The site on this DUF357 domain-containing protein, from a Candidatus Aenigmatarchaeota archaeon, posed a problem of mixed chemistry. Its helices presented tryptophans and aliphatic side chains alongside glutamates, so a binder had to cover a bulky hydrophobic surface while leaving nearby charges with water or a polar partner. All structures and binding effects described here were inferred by computation, and none was observed experimentally.

Target sequence: MESELRKETEKWLGKIREEIREIEVLDKERDGMIENIRAYVKDCEYFLKGNDLIRAFESVIWAWSWIEILKELKIIRG

The binder was a 124-residue nanobody, which began as: EVQLVESGGGLVRAGGSLRLSCAASLRGLSPRNYVMGWFRQDPGKEREFVAAIFMYPDSTSYPDSVKGRFTISKDNARNAVYLQMNNLKPEDTAVYYCAVLEVTAGSPRPSYYWGQGTQVTVSS

Numbering runs sequentially along each chain and follows no antibody scheme. Initially, the binder's CDR3 lay against the target helix spanning Ile61 to Glu72, while CDR2 and framework residues gathered around target Leu73. Each round made swaps in the best binder so far, called the parent sequence, and was judged against it.

## Round 1

With Tyr34Phe in CDR1 and Gly106Tyr in CDR3, the modelled interface improved. Binder Gly106 had only grazed target Ile61, whereas the tyrosine formed a hydrogen bond to target Glu58. Position 34 stayed at the fringe of target Trp66. The new bond was a plausible cause, though neither swap was tested alone. Both were carried forward.

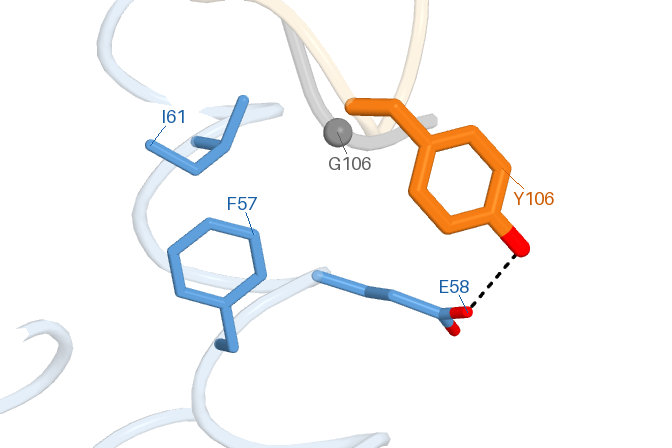
Gly106Tyr is shown with the old side chain in gray, the new one in orange, and target Phe57, Glu58 and Ile61 in blue. The close-ups each come from a single predicted structure, whose polar contacts are dashed; the text follows the consensus of the predictions, so the two can differ.

## Round 2

The pairing of Ser59Ala in CDR2 with Ala105Pro in CDR3 was predicted to be roughly neutral. The new alanine rested against target Arg30, which serine had merely brushed, and proline kept the existing contacts with target Glu58 and Trp62. Neither swap was retained.

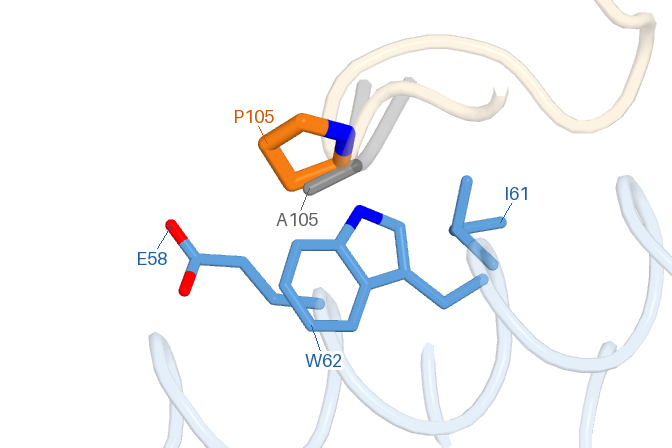
Ala105Pro is shown beside target Glu58, Ile61 and Trp62.

## Round 3

Ser59Gly and Ala105Tyr together made the modelled interaction stronger. Tyrosine met target Glu58 and Trp62 as alanine had, presumably covering more of the indole ring. Glycine hardly reached target Arg30, but binder Phe54 gained packing there and binder Pro57 settled on target Met33, suggesting that CDR2 had adjusted. Either swap could have been responsible, and both entered the parent sequence.

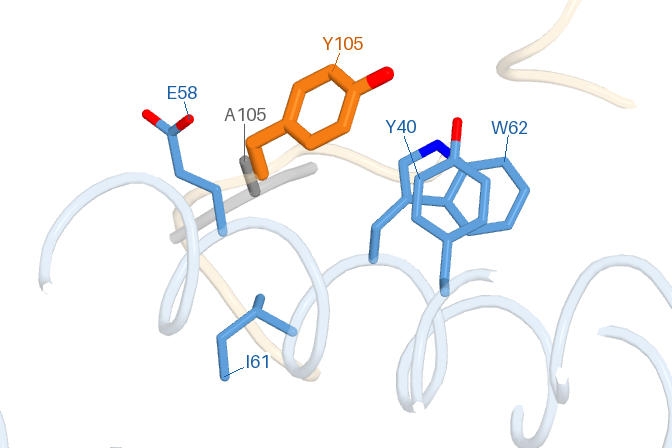
Ala105Tyr is shown among target Tyr40, Glu58, Ile61 and Trp62.

## Round 4

Combining Leu101Phe and Val103Phe in CDR3 was predicted to be strongly deleterious. Position 101 still met target Ile69, Glu72 and Leu73. Position 103 kept target Trp62, Trp66 and Ile69 but lost Ser65, and binder Phe54 left target Arg30. At least one added ring may have crowded the helix, and the pair was dropped.

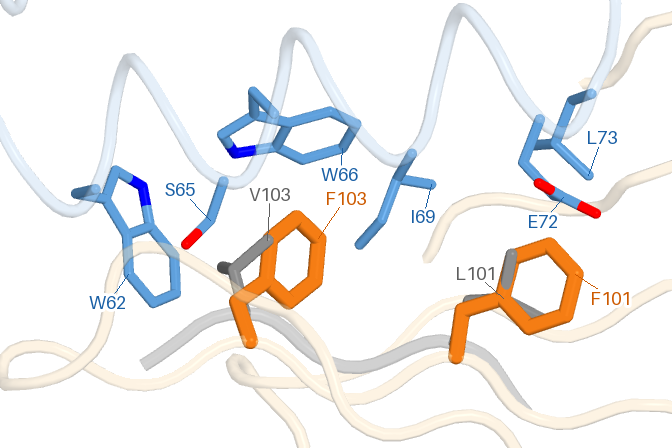
Val103Phe and Leu101Phe are shown along target Trp62, Ser65, Trp66, Ile69, Glu72 and Leu73.

## Round 5

After Pro57Lys in CDR2 and Tyr112Asn in CDR3, the modelled interface deteriorated sharply. The variant could not be placed reliably and was discarded. In the parent sequence, the proline had rested on target Met33 and the tyrosine on target Glu72. Replacing these rings with more flexible, polar side chains may have cost both shape and packing.

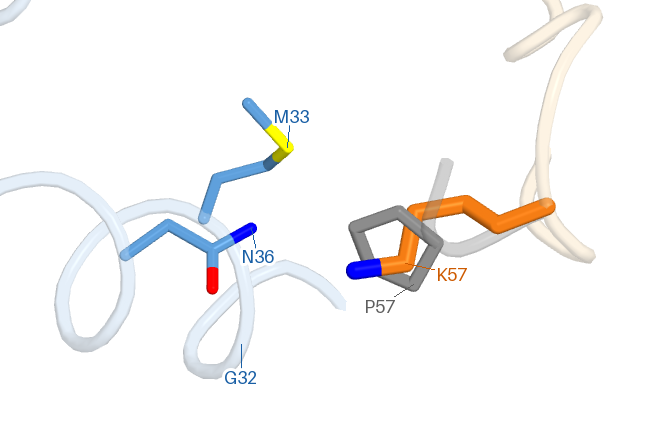
Pro57Lys is overlaid on the earlier design's pose near target Gly32, Met33 and Asn36.

## Round 6

Leu101Phe alone was expected to enhance affinity, and it joined the parent sequence. The ring met the same target residues as leucine, Ile69, Glu72 and Leu73, probably filling this largely nonpolar patch better. Hydrogen bonds involving backbone appeared between binder Arg32 and target Trp62 and Trp66, and between binder Tyr56 and target Asn36, while framework contacts with target Glu72 and Lys74 lapsed. This result identified Val103Phe as the liability in round 4, at least alongside binder Phe101.

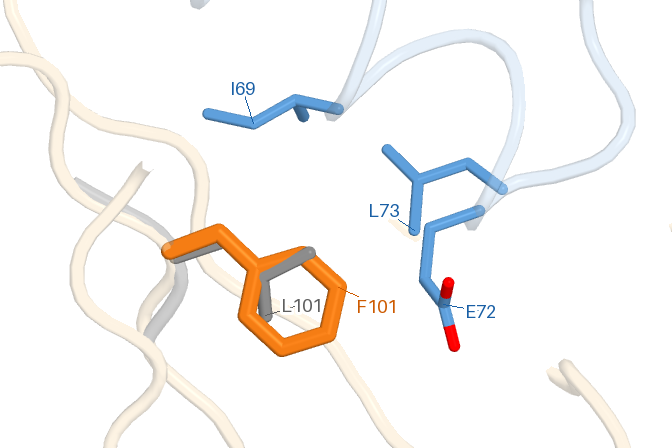
Leu101Phe is shown against target Ile69, Glu72 and Leu73.

## Round 7

Gly59Arg with Tyr106Phe was predicted to be highly damaging. No dependable binding arrangement emerged, and the parent sequence stood. Binder Gly59 had sat near target Arg30, where another arginine might be repelled. Binder Tyr106 by then only skimmed target Phe57 and Ile61, so loss of its earlier hydrogen bond was a doubtful explanation.

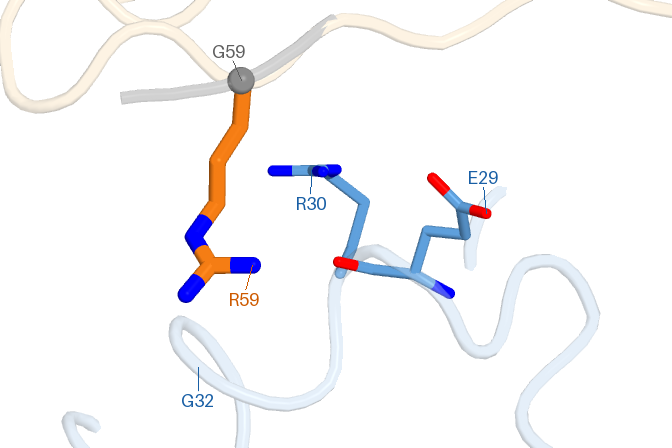
Gly59Arg is superimposed on the earlier design's pose beside target Glu29, Arg30 and Gly32.

## Round 8

The modelled interaction became much weaker with Val103Pro and Tyr106Gly, which were set aside. Proline traded target Ser65 for Ile69, while position 106 remained peripheral. Binder Arg32 lost its hydrogen bonds to target Trp62 and Trp66, and binder Asn33 went from bonding with Trp62 to simply packing there. Proline may have reshaped CDR3 and disturbed CDR1, outweighing a new backbone bond between binder Thr104 and target Ser65.

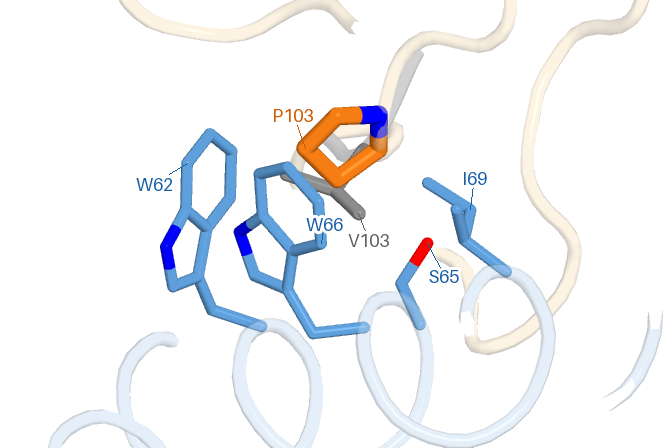
Val103Pro is shown with target Trp62, Ser65, Trp66 and Ile69.

## Round 9

Val35Phe in CDR1 and Tyr105Trp in CDR3 were together expected to reduce affinity greatly. The valine had fitted against target Trp66 and Leu73, and the tyrosine against target Glu58 and Trp62. Both swaps added bulk, so crowding was plausible, but the complex was too uncertain to show it. Neither was kept.

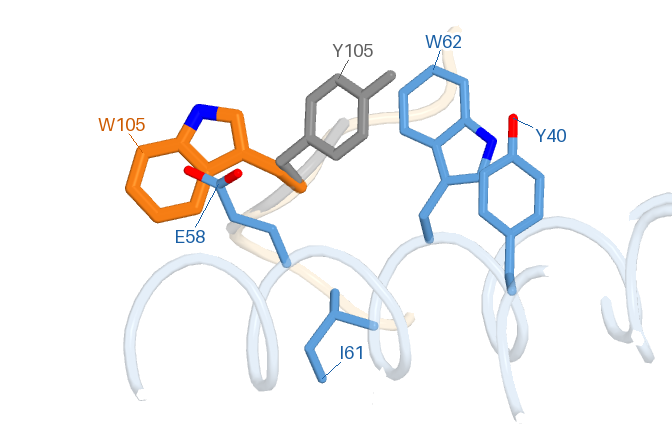
Tyr105Trp is shown near target Tyr40, Glu58, Ile61 and Trp62.

## Round 10

With Tyr56Trp in CDR2 and Thr104Arg in CDR3, the modelled interface deteriorated. Tryptophan still lay against target Asn36 and Trp62 and also reached Tyr40, but the backbone hydrogen bond to Asn36 disappeared. Arginine only grazed target Ile61 and found no charged partner. The extra packing apparently did not repay these changes, and the parent sequence remained.

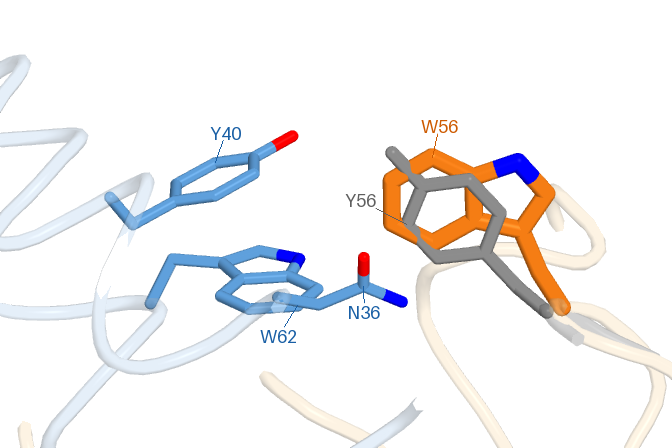
Tyr56Trp is shown beside target Asn36, Tyr40 and Trp62.

## Round 11

The adjacent swaps Gly59Arg and Thr60Asp were predicted to be severely deleterious and were not adopted. Binder Thr60 had made a backbone hydrogen bond to target Arg30. Although aspartate can pair with arginine, the variant had no trustworthy placement. Sharing this outcome with round 7 cast suspicion on Gly59Arg without isolating it.

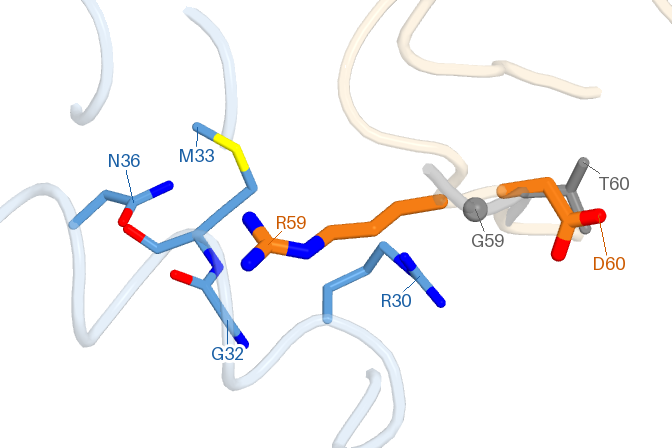
Gly59Arg and Thr60Asp are laid onto the earlier design's pose near target Arg30, Gly32, Met33 and Asn36.

## Round 12

On its own, Pro57Ser made the modelled interaction far weaker. Proline had nestled against target Gly32 and Met33, and with serine the binder's position became uncertain. The ring probably supplied both nonpolar contact and a constrained CDR2 backbone, whose loss could also explain round 5. Proline stayed.

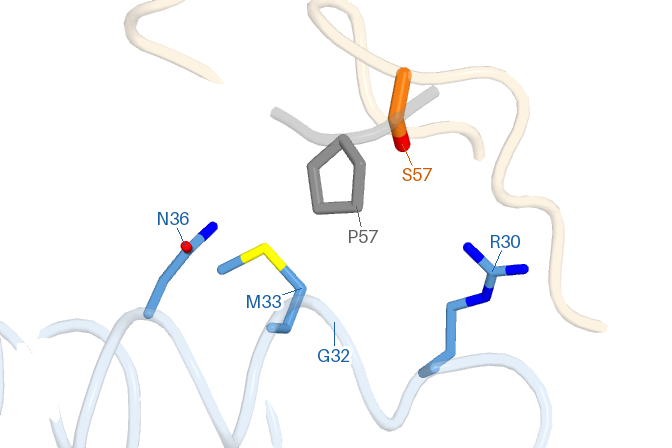
Pro57Ser is overlaid on the earlier design's pose by target Arg30, Gly32, Met33 and Asn36.

## Round 13

Tyr105Ile was expected to reduce affinity, so tyrosine was retained. Isoleucine still touched target Glu58 and Trp62, but binder Arg32 lost its backbone hydrogen bond to that tryptophan. A flat ring with a polar tip may have suited this mixed patch better than a branched aliphatic group.

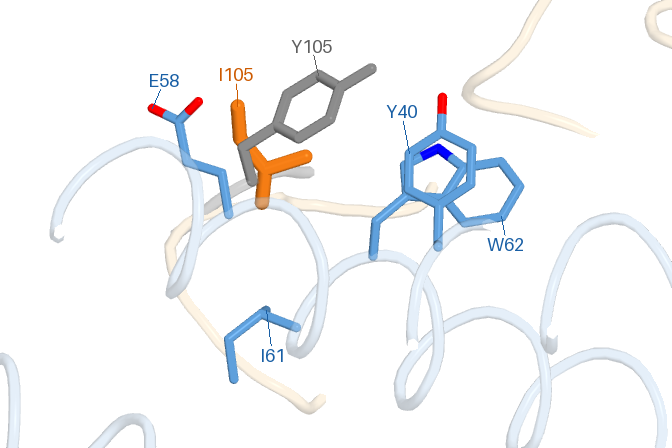
Tyr105Ile is shown among target Tyr40, Glu58, Ile61 and Trp62.

## Round 14

Phe101Leu and Pro110Asn in CDR3 caused the modelled interface to deteriorate greatly, leaving no credible placement, and were rejected. Binder Pro110 had lain across target Ser65, Glu68 and Ile69. The variant differed from the round 3 design only by Pro110Asn, which implicated that swap, perhaps through lost packing and loop rigidity.

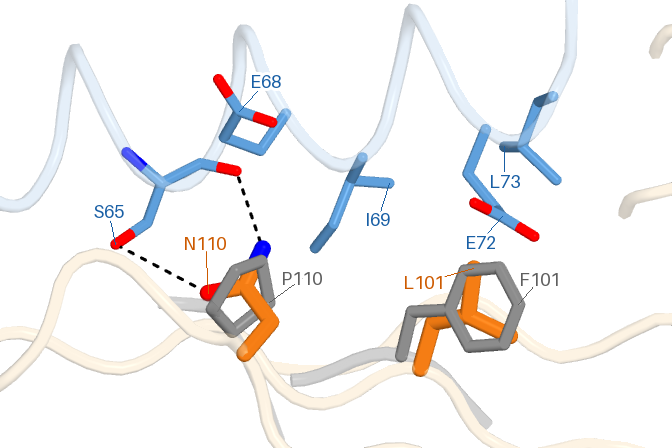
Pro110Asn and Phe101Leu are shown with target Ser65, Glu68, Ile69, Glu72 and Leu73.

## Round 15

Phe101Thr plus Pro108Gly, both in CDR3, was predicted to be very damaging. The phenylalanine had covered target Ile69, Glu72 and Leu73, and the proline had sat against target Trp12, Ile61 and Trp64. Both swaps removed nonpolar surface, which may explain why no reliable complex emerged. The parent sequence was unchanged.

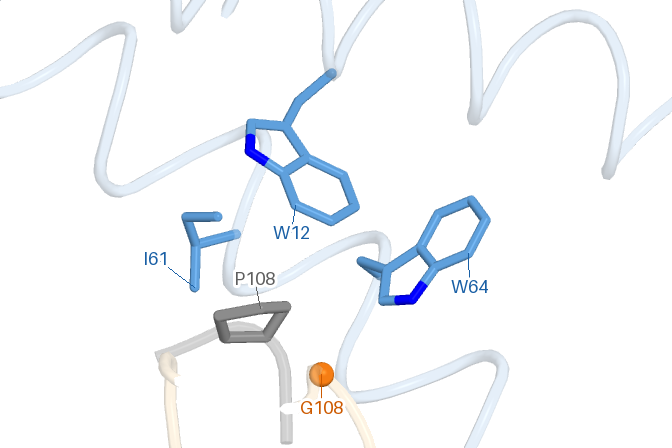
Pro108Gly is shown beside target Trp12, Ile61 and Trp64.

## Round 16

The single swap Val35Trp was expected to reduce affinity sharply and was discarded. The binder could no longer be positioned with confidence. As with phenylalanine in round 9, a large ring probably exceeded the space that valine occupied beside target Trp66 and Leu73.

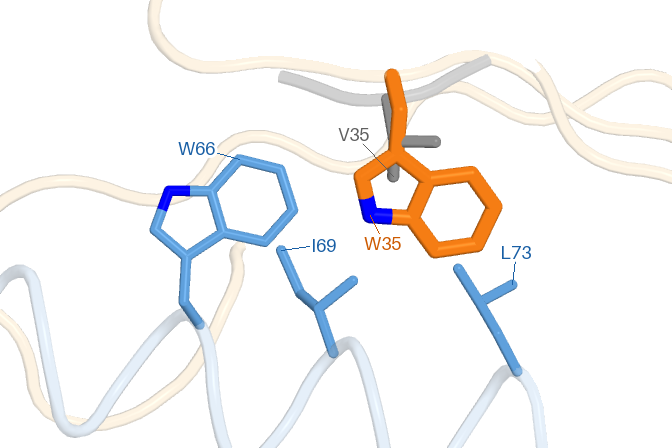
Val35Trp is superimposed on the earlier design's pose against target Trp66, Ile69 and Leu73.

## Round 17

With Phe101Trp, the modelled interaction got weaker. Tryptophan kept the contacts with target Ile69, Glu72 and Leu73, but binder Phe54 lost target Leu73, binder Pro110 lost target Ser65, and binder Arg32 lost its backbone bond to target Trp62. The larger ring seemed to displace its neighbors, and phenylalanine was kept.

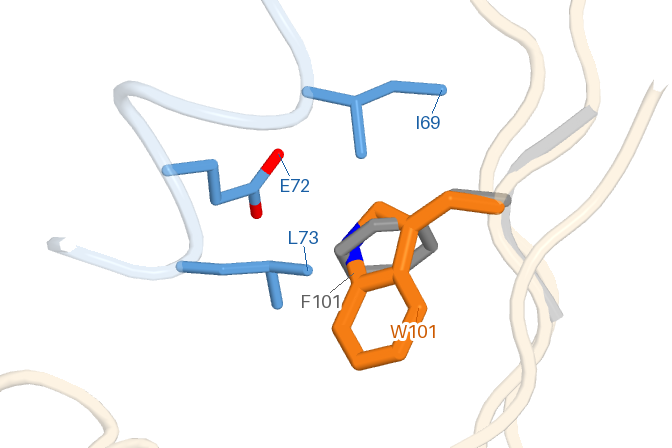
Phe101Trp is shown against target Ile69, Glu72 and Leu73.

## Round 18

Tyr56Phe together with Val103Pro was predicted to be strongly deleterious, and neither advanced. Position 56 lost its backbone bond to target Asn36 and its packing there and on target Trp62. Proline again exchanged target Ser65 for Ile69, and the CDR1 hydrogen bonds to the target tryptophans vanished as in round 8. That repetition pointed to proline, though Tyr56Phe may have added harm.

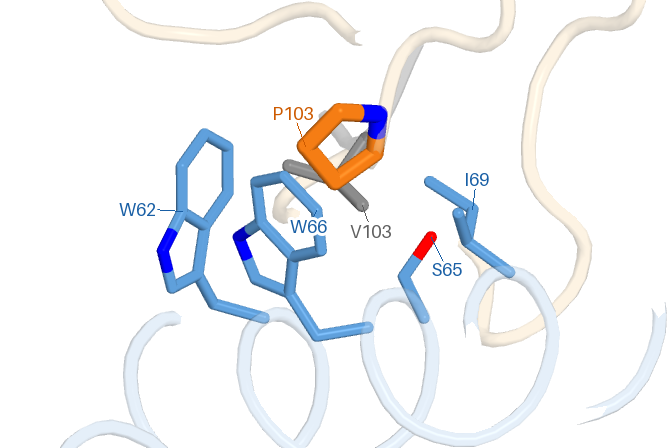
Val103Pro is shown near target Trp62, Ser65, Trp66 and Ile69.

## Round 19

Gly59Gln and Pro108Gly left the modelled interaction much weaker, with no convincing placement, so the parent sequence stood. As in round 15, removing the proline that faced target Trp12, Ile61 and Trp64 was a likely cause. Binder Gly59 scarcely contacted the target, but a role in shaping CDR2 could not be excluded.

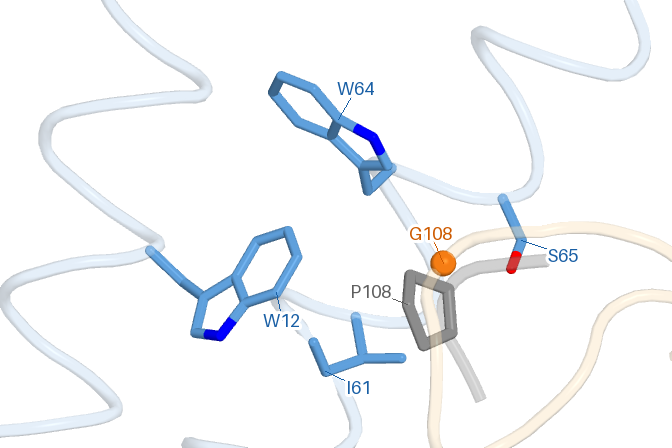
Pro108Gly is shown with target Trp12, Ile61, Trp64 and Ser65.

## The resulting design

The best design came from round 6 and carried Tyr34Phe, Ser59Gly, Leu101Phe, Ala105Tyr and Gly106Tyr. Its interface was predicted with confidence and was greatly improved over the starting model.

Final sequence: EVQLVESGGGLVRAGGSLRLSCAASLRGLSPRNFVMGWFRQDPGKEREFVAAIFMYPDGTSYPDSVKGRFTISKDNARNAVYLQMNNLKPEDTAVYYCAVFEVTYYSPRPSYYWGQGTQVTVSS

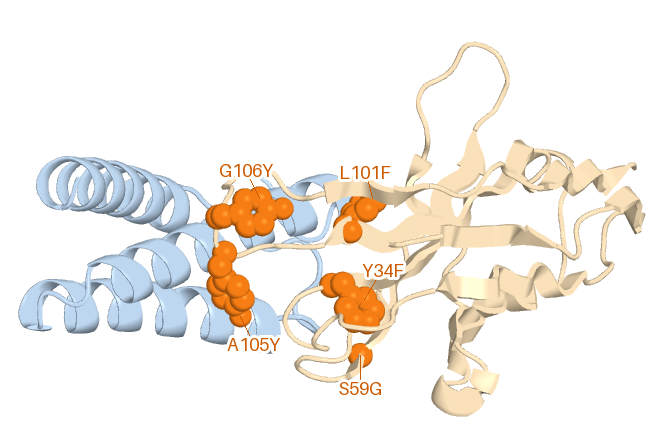
The final complex is shown with the target in pale blue, the binder in pale orange, and side chains differing from the start as orange spheres.

The predictions favored nonpolar side chains of carefully matched size along the target helix. At binder position 101, facing target Ile69, Glu72 and Leu73, phenylalanine surpassed both leucine and tryptophan. Compact valines suited binder positions 35 and 103 beside target Trp66, and tyrosine suited position 105 over target Glu58 and Trp62.

They also favored keeping binder Pro57, Pro110 and, on less direct evidence, Pro108, probably for both packing and stiffness. Binder Tyr56 and Gly59 were supported only by paired swaps. Binder Phe54 spanned the hydrophobic patch around target Trp66 and Leu73, while binder Arg32, Asn33, Thr60 and Ser61 supplied hydrogen bonds, though none of these was varied alone.

The predictions disfavored aromatic bulk at binder positions 35 and 103, replacement of the contacting prolines, and probably proline at 103 or arginine at 59. Added size was favored only where the surrounding packing and the CDR1 contacts with the target's tryptophans largely survived.